Reading the interface of a minibinder against a HemY homolog

The target is a homolog of the E. coli HemY protein from Enterobacteriaceae, possibly a single domain of it.

Target sequence: MGDRPLLWSTLGQSLMKHGEWQEATLAFRAALKQRPDAYDYAWLADALDRLHQPEEAATMRRDGLMLTLQNNNPPQ

Starting minibinder, 77 residues: MSKLSEEDKKEIVEAIEAFKKISKEYANNPEEMEKKVEEKAEEFDSMSSEDWRILIRILQKVLKSGKGGSFTLEDLA

The predicted pose of the binder on its target:
């Protein structure tokens, strides 16, 4: 169960849909602990904004963006 | 999806192109790349969280695919 980050990410998205921001952060962090993923960072940032933690949300957005740009170096 | 305004689509495309350009220009200088990305991302602070997630998903697709790395507004529909 804990080795399935997609399950944690899906749970987090469902929790976000139901307004459970704190629980959503726990789910997204569980997914991210198993593997880095820029989309999960973006979801985590959304949850953090709703919890009124805008500085950490900005950090998570930057981390996800850098992950995307660095892991997928320009093809040329 | 169908809710995206023309202004939202334009902003997302602008962000995608900007981050692609920074990634290409600073590919060999990750410290400076991070600095430039942070500075540019501040210009998009008003972007909604939904639009930011769309941006990230599209960037992942564009940068992973060596064959079809291009992106158009029609991909947002």
């Amino acid at each position: 169960m804990g080795d399935r980050p997609l399950l944690w990410s899906t749970l987090g998205q469902s929790l976000m849909k139901h307004g459970e921001w704190q629980e959503a952060t726990l789910a997204f962090r569980a997914a991210l602990k198993q593997r880095p993923d820029a989309y999960d960072y973006a979801w985590l940032a959304d949850a953090l904004d709703r919890l009124h933690q805008p500085e950490e949300a900005a950090t998570m957005r930057r981390d996800g963006l850098m992950l995307t740009l660095q892991n997928n170096n320009p093809p040329q | 999806m169908s809710k995206l305004s023309e202004e939202d689509k334009k902003e997302i495309v602008e962000a995608i192109e900007a981050f692609k350009k920074i990634s290409k220009e600073y590919a060999n200088n990750p410290e400076e790349m991070e600095k430039k990305v942070e500075e540019k991302a501040e210009e998009f602070d008003s972007m909604s969280s939904e639009d930011w997630r769309i941006l990230i998903r599209i960037l992942q697709k564009v940068l992973k695919s060596g064959k079809g790395g291009s992106f158009t507004l029609e991909d947002l529909a």

The site is mostly helical. The target's L65, M66 and L69 form a hydrophobic patch, its Y39, A42 and W43 offer another nonpolar surface, and its D46, R61 and R62 supply charge. The binder meets it with three helices. All structures and binding effects described here come from computation, with nothing measured. Each candidate is compared with the parent, the best design so far.

The first candidate carries R57→Y and L59→Q. In the parent, binder R57 rests against target Y39, while binder L59 grazes target L65 and T68. Predicted binding is about the same, and neither mutation is kept. The tyrosine still meets Y39 and the glutamine hydrogen-bonds to T68, but binder S49 loses its hydrogen bond to target R61, so gains and losses may cancel.

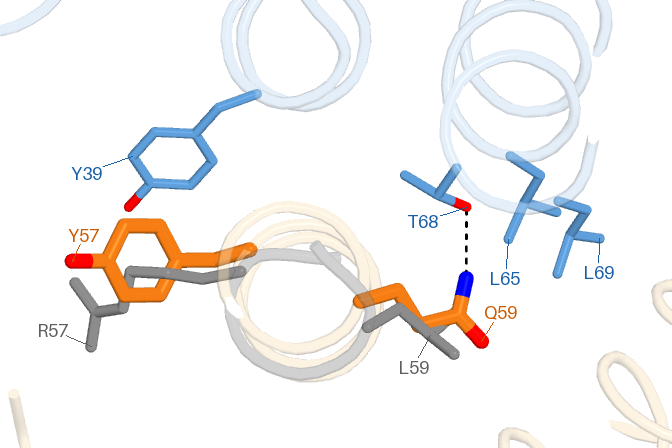
L59→Q and R57→Y near target Y39, L65 and T68, with old side chains gray, new ones orange and target residues blue. The close-ups each come from a single predicted structure, whose polar contacts are dashed; the discussion ignores those that don't recur across predictions.

Next come F19→M and S23→A in the first helix, where the phenylalanine covers target L65 and L69 and the serine touches L69. The candidate ranks lower. Both new residues keep those partners, and the alanine adds a backbone hydrogen bond to target N73, so the contacts do not explain the decline.

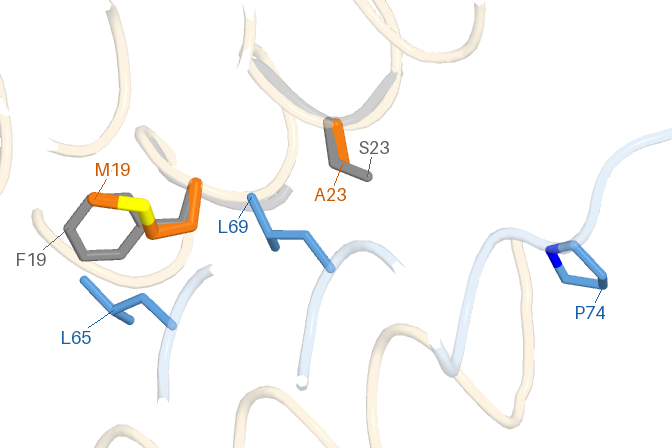
F19→M and S23→A beside target L65 and L69.

E31→K changes a residue with no steady target contact, and S49→D replaces a serine that touches target D46 and hydrogen-bonds to target R61. Predicted binding is far weaker, and no reliable complex emerges. A carboxylate beside D46 plausibly causes repulsion, although the lysine's effect cannot be separated out.

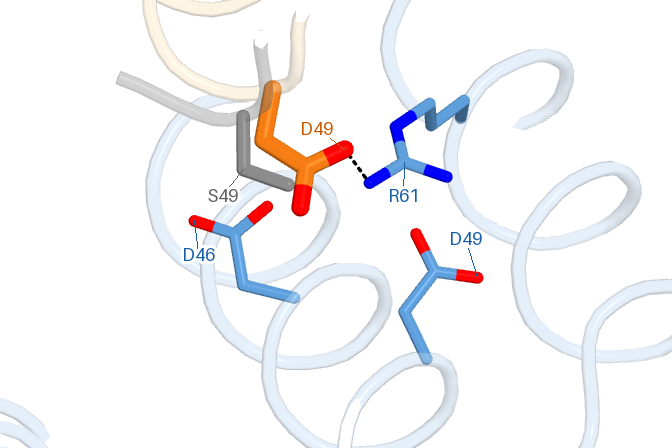
S49→D near target D46, D49 and R61.

V37→F alters a valine lying against target L65 and M66. With it, R53→H replaces an arginine that spans target Y39, A42 and W43 and forms a salt bridge with target D46. This pair ranks far lower and cannot be placed with confidence. The phenylalanine may crowd the patch, and histidine may lack the arginine's reach.

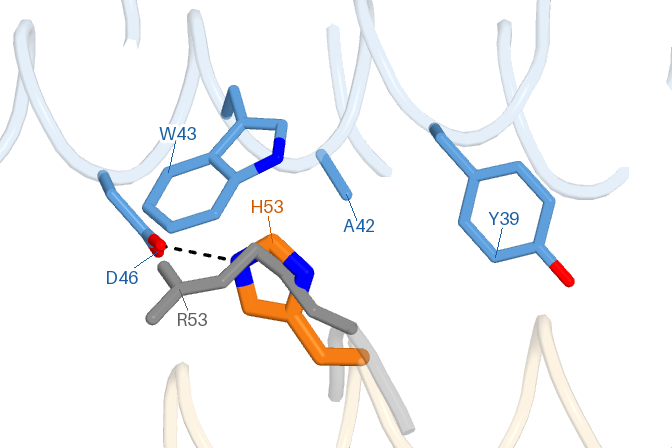
R53→H with target Y39, A42, W43 and D46.

K24→Y and M33→Y introduce tyrosines where the lysine has no stable partner and the methionine touches target M66. The candidate underperforms badly in silico, leaving its binding mode uncertain. Perhaps a rigid ring fits poorly where flexible methionine sat.

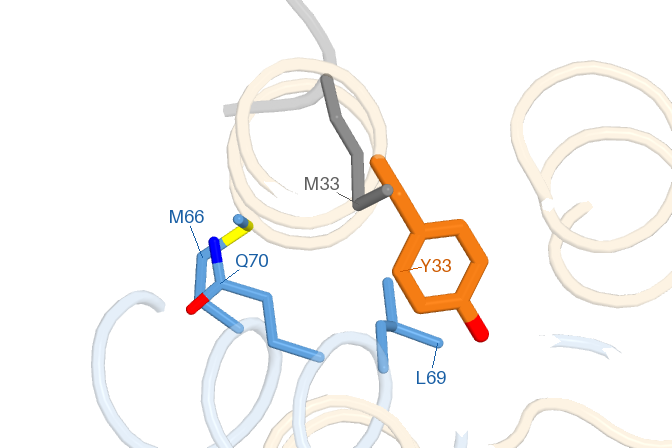
M33→Y laid onto the parent's pose, near target M66, L69 and Q70.

V37→I adds a carbon to the side chain facing target L65 and M66, while E42→D shortens one with no steady contact. The result ranks far lower, without a dependable pose. Both changes look conservative, but space around the valine may be tight, and aspartate generally supports a helix less well than glutamate.

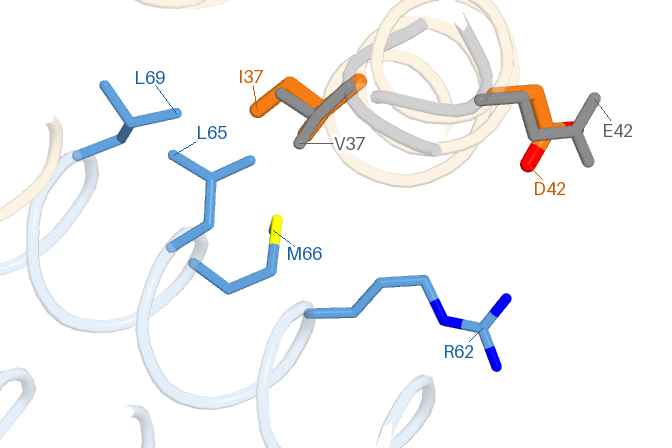
V37→I and E42→D with target R62, L65, M66 and L69.

R53→Y replaces the arginine bridging to target D46, and L63→I reshapes a leucine touching target T68, L69 and N72. Predicted binding is much weaker. The tyrosine reaches only target Y39, and the isoleucine only L69. Reduced coverage at both positions probably outweighs the contacts gained elsewhere.

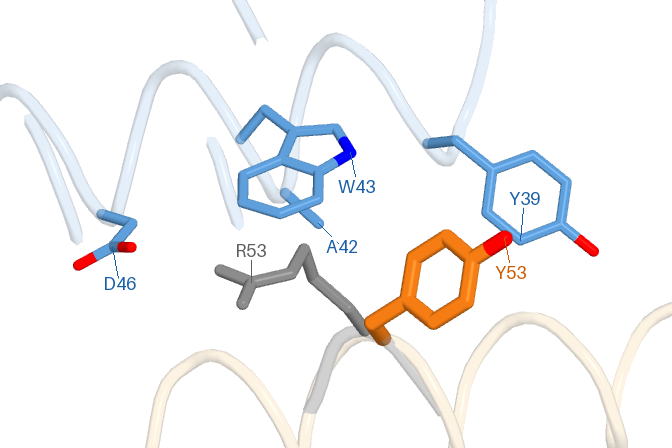
R53→Y beside target Y39, A42, W43 and D46.

F19→I and W52→L exchange aromatic residues for aliphatic ones. The phenylalanine sits on target L65 and L69, the tryptophan on target R61 and L65. The candidate ranks far below the parent and yields no convincing complex. Smaller side chains may leave L65 poorly covered.

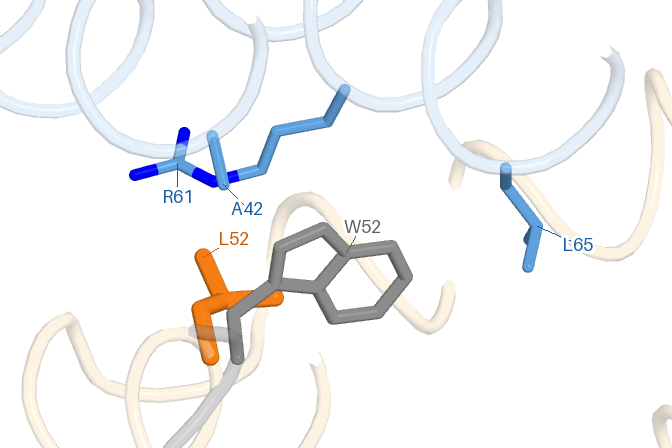
W52→L laid onto the parent's pose, with target A42, R61 and L65.

M33→Y returns, now with S49→R, changing the methionine on target M66 and the serine beside target D46 and R61. Modelled binding is far weaker, and the placement is unresolved. Arginine could be repelled by R61, though the tyrosine, shared with an earlier poor candidate, is also suspect.

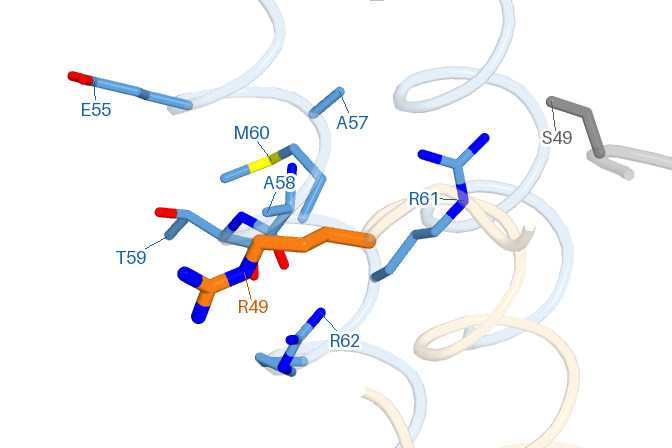
S49→R laid onto the parent's pose, near target A58, R61 and R62.

F19→L and L63→H both alter residues touching target L69, the former also reaching target L65 and the latter target T68 and N72. The pair underperforms severely in silico, with no trustworthy pose. Losing the phenyl ring, or putting polar histidine against a leucine, could loosen the hydrophobic packing.

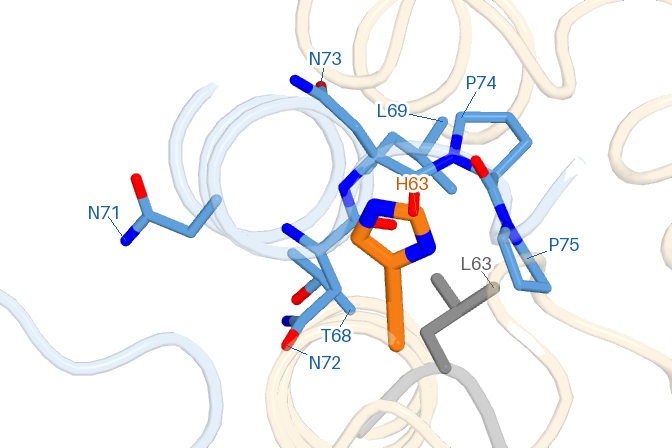
L63→H laid onto the parent's pose, near target T68, L69 and N72.

E34→K reverses the charge of a residue on target M66, and S49→F replaces the serine at target D46 and R61. This candidate ranks higher and becomes the parent, carrying both mutations forward. The lysine still touches M66, while the phenylalanine spreads across target A45, D46, D49, A57 and R61. The backbone at binder M47 and S48 now hydrogen-bonds to R61. Broader burial is a likely benefit, since even charged residues offer carbon surface to a ring, but neither mutation is tested alone.

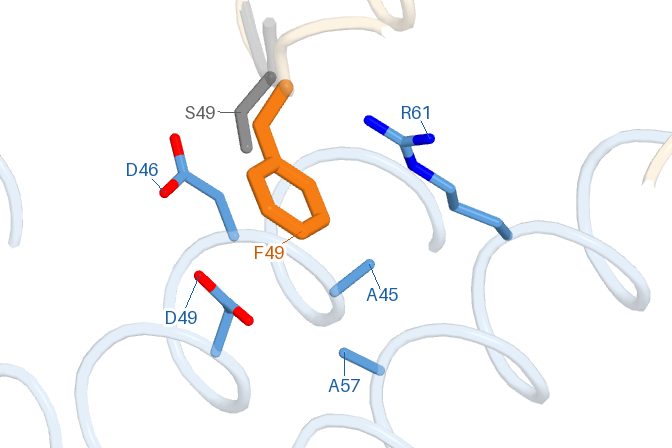
S49→F among target A45, D46, D49, A57 and R61.

In this parent, V37→I changes a valine contacting target L65, M66 and L69, and E38→N a glutamate just brushing target R62. Predicted binding is far weaker. Isoleucine keeps the same partners and asparagine settles against R62, but the backbone hydrogen bonds to target R61 disappear. Extra bulk may shift the binder, and losing a negative charge near R62 may add to the cost.

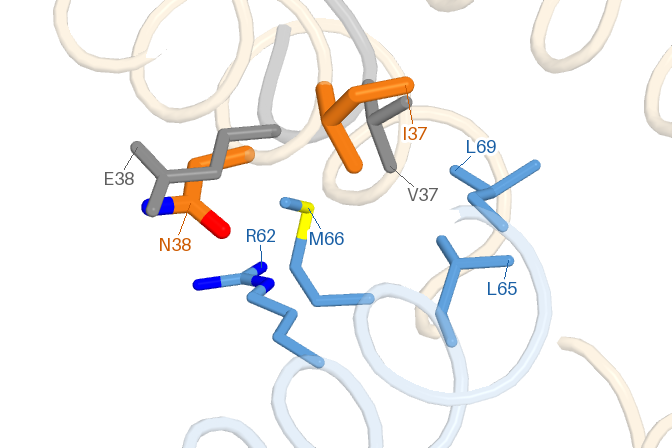
V37→I and E38→N facing target R62, L65, M66 and L69.

F19→M, at target L65 and L69, is now paired with E38→D, at the edge of target R62. The candidate underperforms in silico. Methionine retains both leucines and aspartate leans on R62, yet the backbone bonds to target R61 are lost, and binder V37 leaves L69. As methionine has accompanied a decline before, it may be an imperfect substitute for the ring.

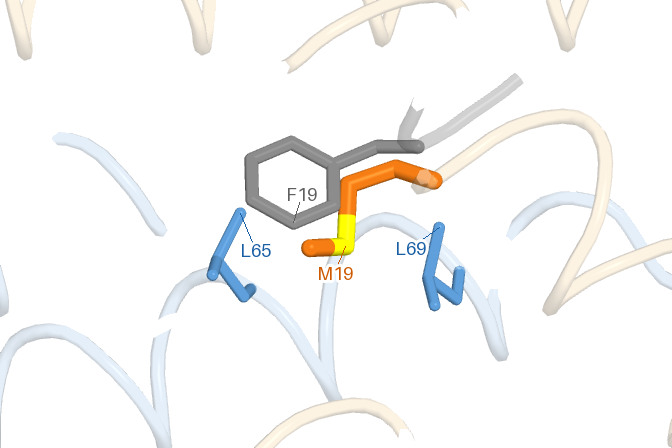
F19→M against target L65 and L69.

F19→I with E38→D revisits the same contacts, at the target's leucines and R62. It ranks far lower, and no pose is reliable. Only binder position 19 differs from the previous candidate, so isoleucine is less well tolerated there than methionine, perhaps because it branches close to the backbone.

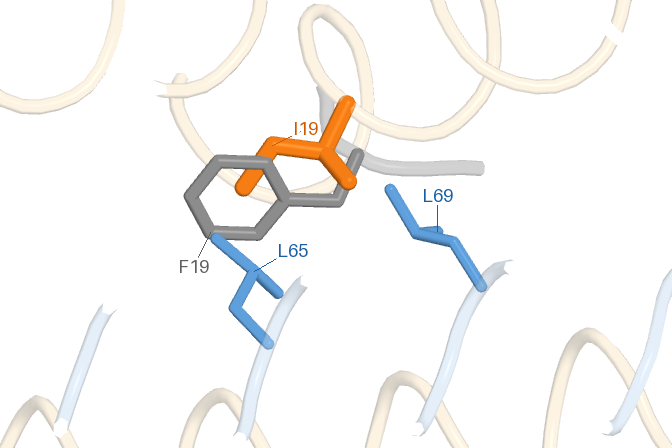
F19→I with target L65 and L69.

E38→K reverses the charge near target R62, while G66→S changes a loop glycine that skims target P74 and P75. Computed binding is much weaker, with no settled arrangement. Repulsion from R62 is plausible, as is a need for glycine's flexibility.

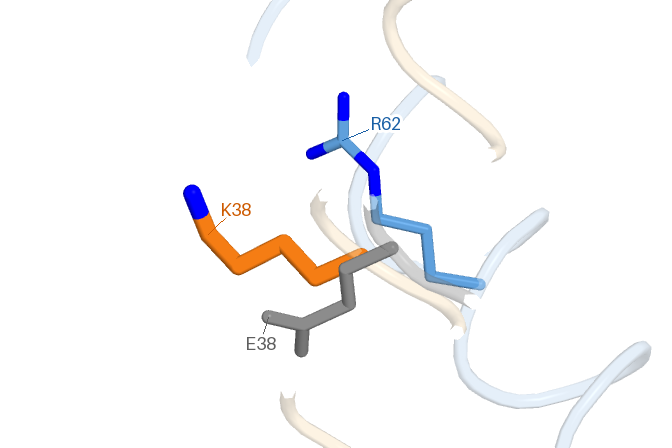
E38→K beside target R62.

F19→Y adds a hydroxyl to the ring on target L65 and L69, and D45→G removes a loop side chain in slight contact with target R61. The candidate falls far below the parent and lacks a credible pose. Burying a hydroxyl among leucines may be costly, and glycine may slacken the loop.

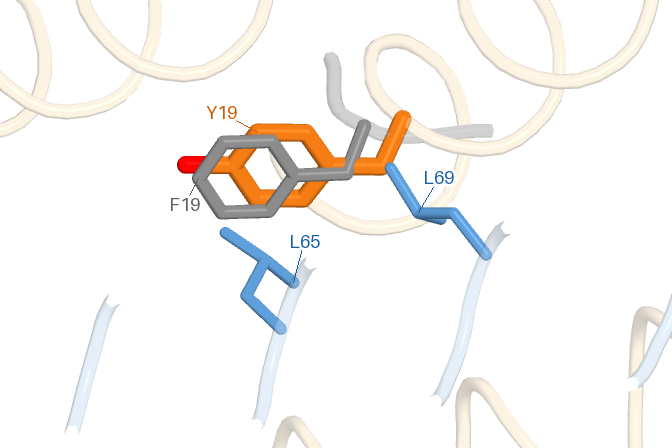
F19→Y near target L65 and L69.

E38→S and G66→I change residues in marginal contact, the first with target R62 and the second with target P74 and P75. The pair ranks far lower. Serine still grazes R62, isoleucine finds no steady partner, and the backbone bonds to target R61 vanish. Lost charge or loop strain could be responsible, but the contacts do not settle it.

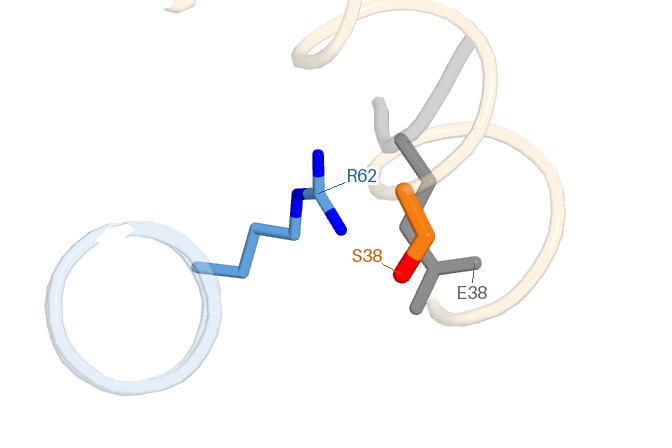
E38→S next to target R62.

A41→M enlarges an alanine that scarcely reaches target L65, and R53→L replaces the arginine on target Y39, A42, W43 and D46. The candidate outperforms the parent in silico, and both mutations are kept. Methionine lies against target R61, R62 and L65, whereas leucine only brushes Y39 and A42. The salt bridge to D46 and the backbone bonds to R61 are gone, so neither is indispensable. The methionine's added packing may more than repay these losses, although its contribution is not isolated.

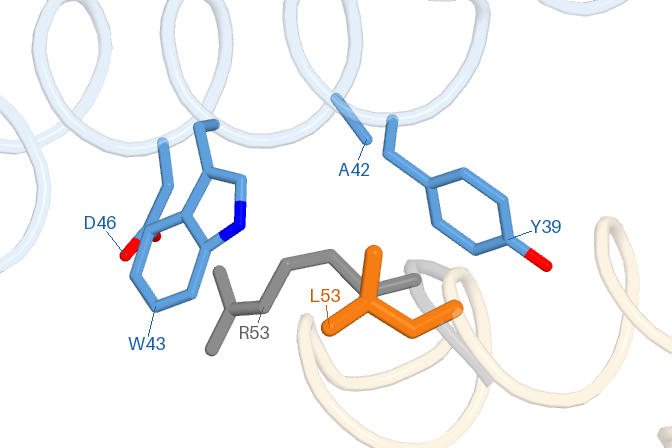
R53→L with target Y39, A42, W43 and D46.

F19→Y and F49→R alter the ring on target L65 and L69 and the ring that now rests on target A42, W43 and D46. Predicted binding is far weaker. Tyrosine loses L69, and arginine gains a salt bridge to D46 but gives up A42 and W43 and approaches the positive target R50. The new ion pair apparently cannot make up for the lost nonpolar packing and nearby like charge.

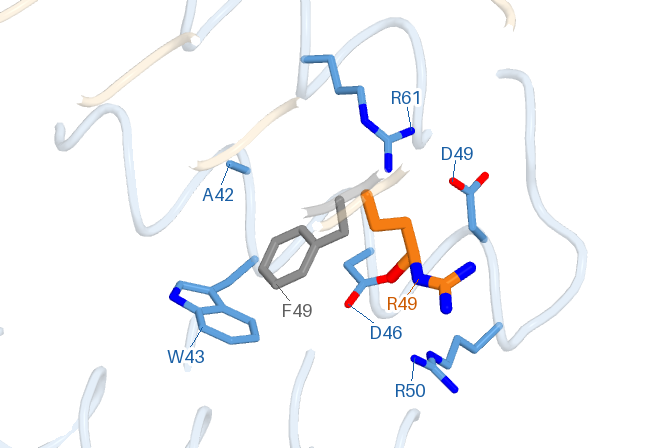
F49→R among target A42, W43, D46 and R50.

The best design overall carries E34→K, A41→M, S49→F and R53→L. It ranks higher than the start, and its interface is predicted with confidence.

Final sequence: MSKLSEEDKKEIVEAIEAFKKISKEYANNPEEMKKKVEEKMEEFDSMSFEDWLILIRILQKVLKSGKGGSFTLEDLA

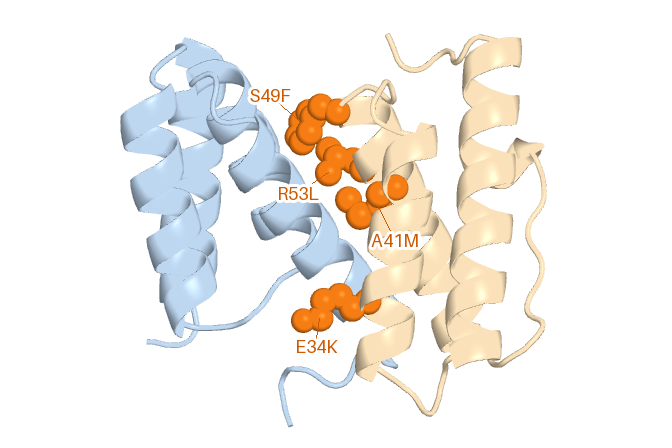
The final complex, with the target pale blue, the binder pale orange and side chains that differ from the start as orange spheres.

The predictions favor a binder that covers target L65, M66 and L69 with closely fitting nonpolar side chains: aromatic F19 and W52, flexible M33 and M41, compact V37, and aliphatic I56 and L63. They also favor phenylalanine at binder position 49, against target A42, W43 and D46, while binder I56, R57 and Q60 engage target Y39. Glutamate seems worth keeping at binder position 38, where it ends up in a salt bridge with target R62. Binder positions 34 and 53 accept lysine and leucine, at least alongside their partner mutations.

Because the mutations come in pairs, the cautions are inferences. On the binder, the predictions disfavor replacing F19, enlarging V37, shrinking W52, altering L63 or the loop's G66, placing tyrosine at position 33, or putting either charge at position 49. On this target, they lean toward broad, well-shaped nonpolar contact over additional ion pairs.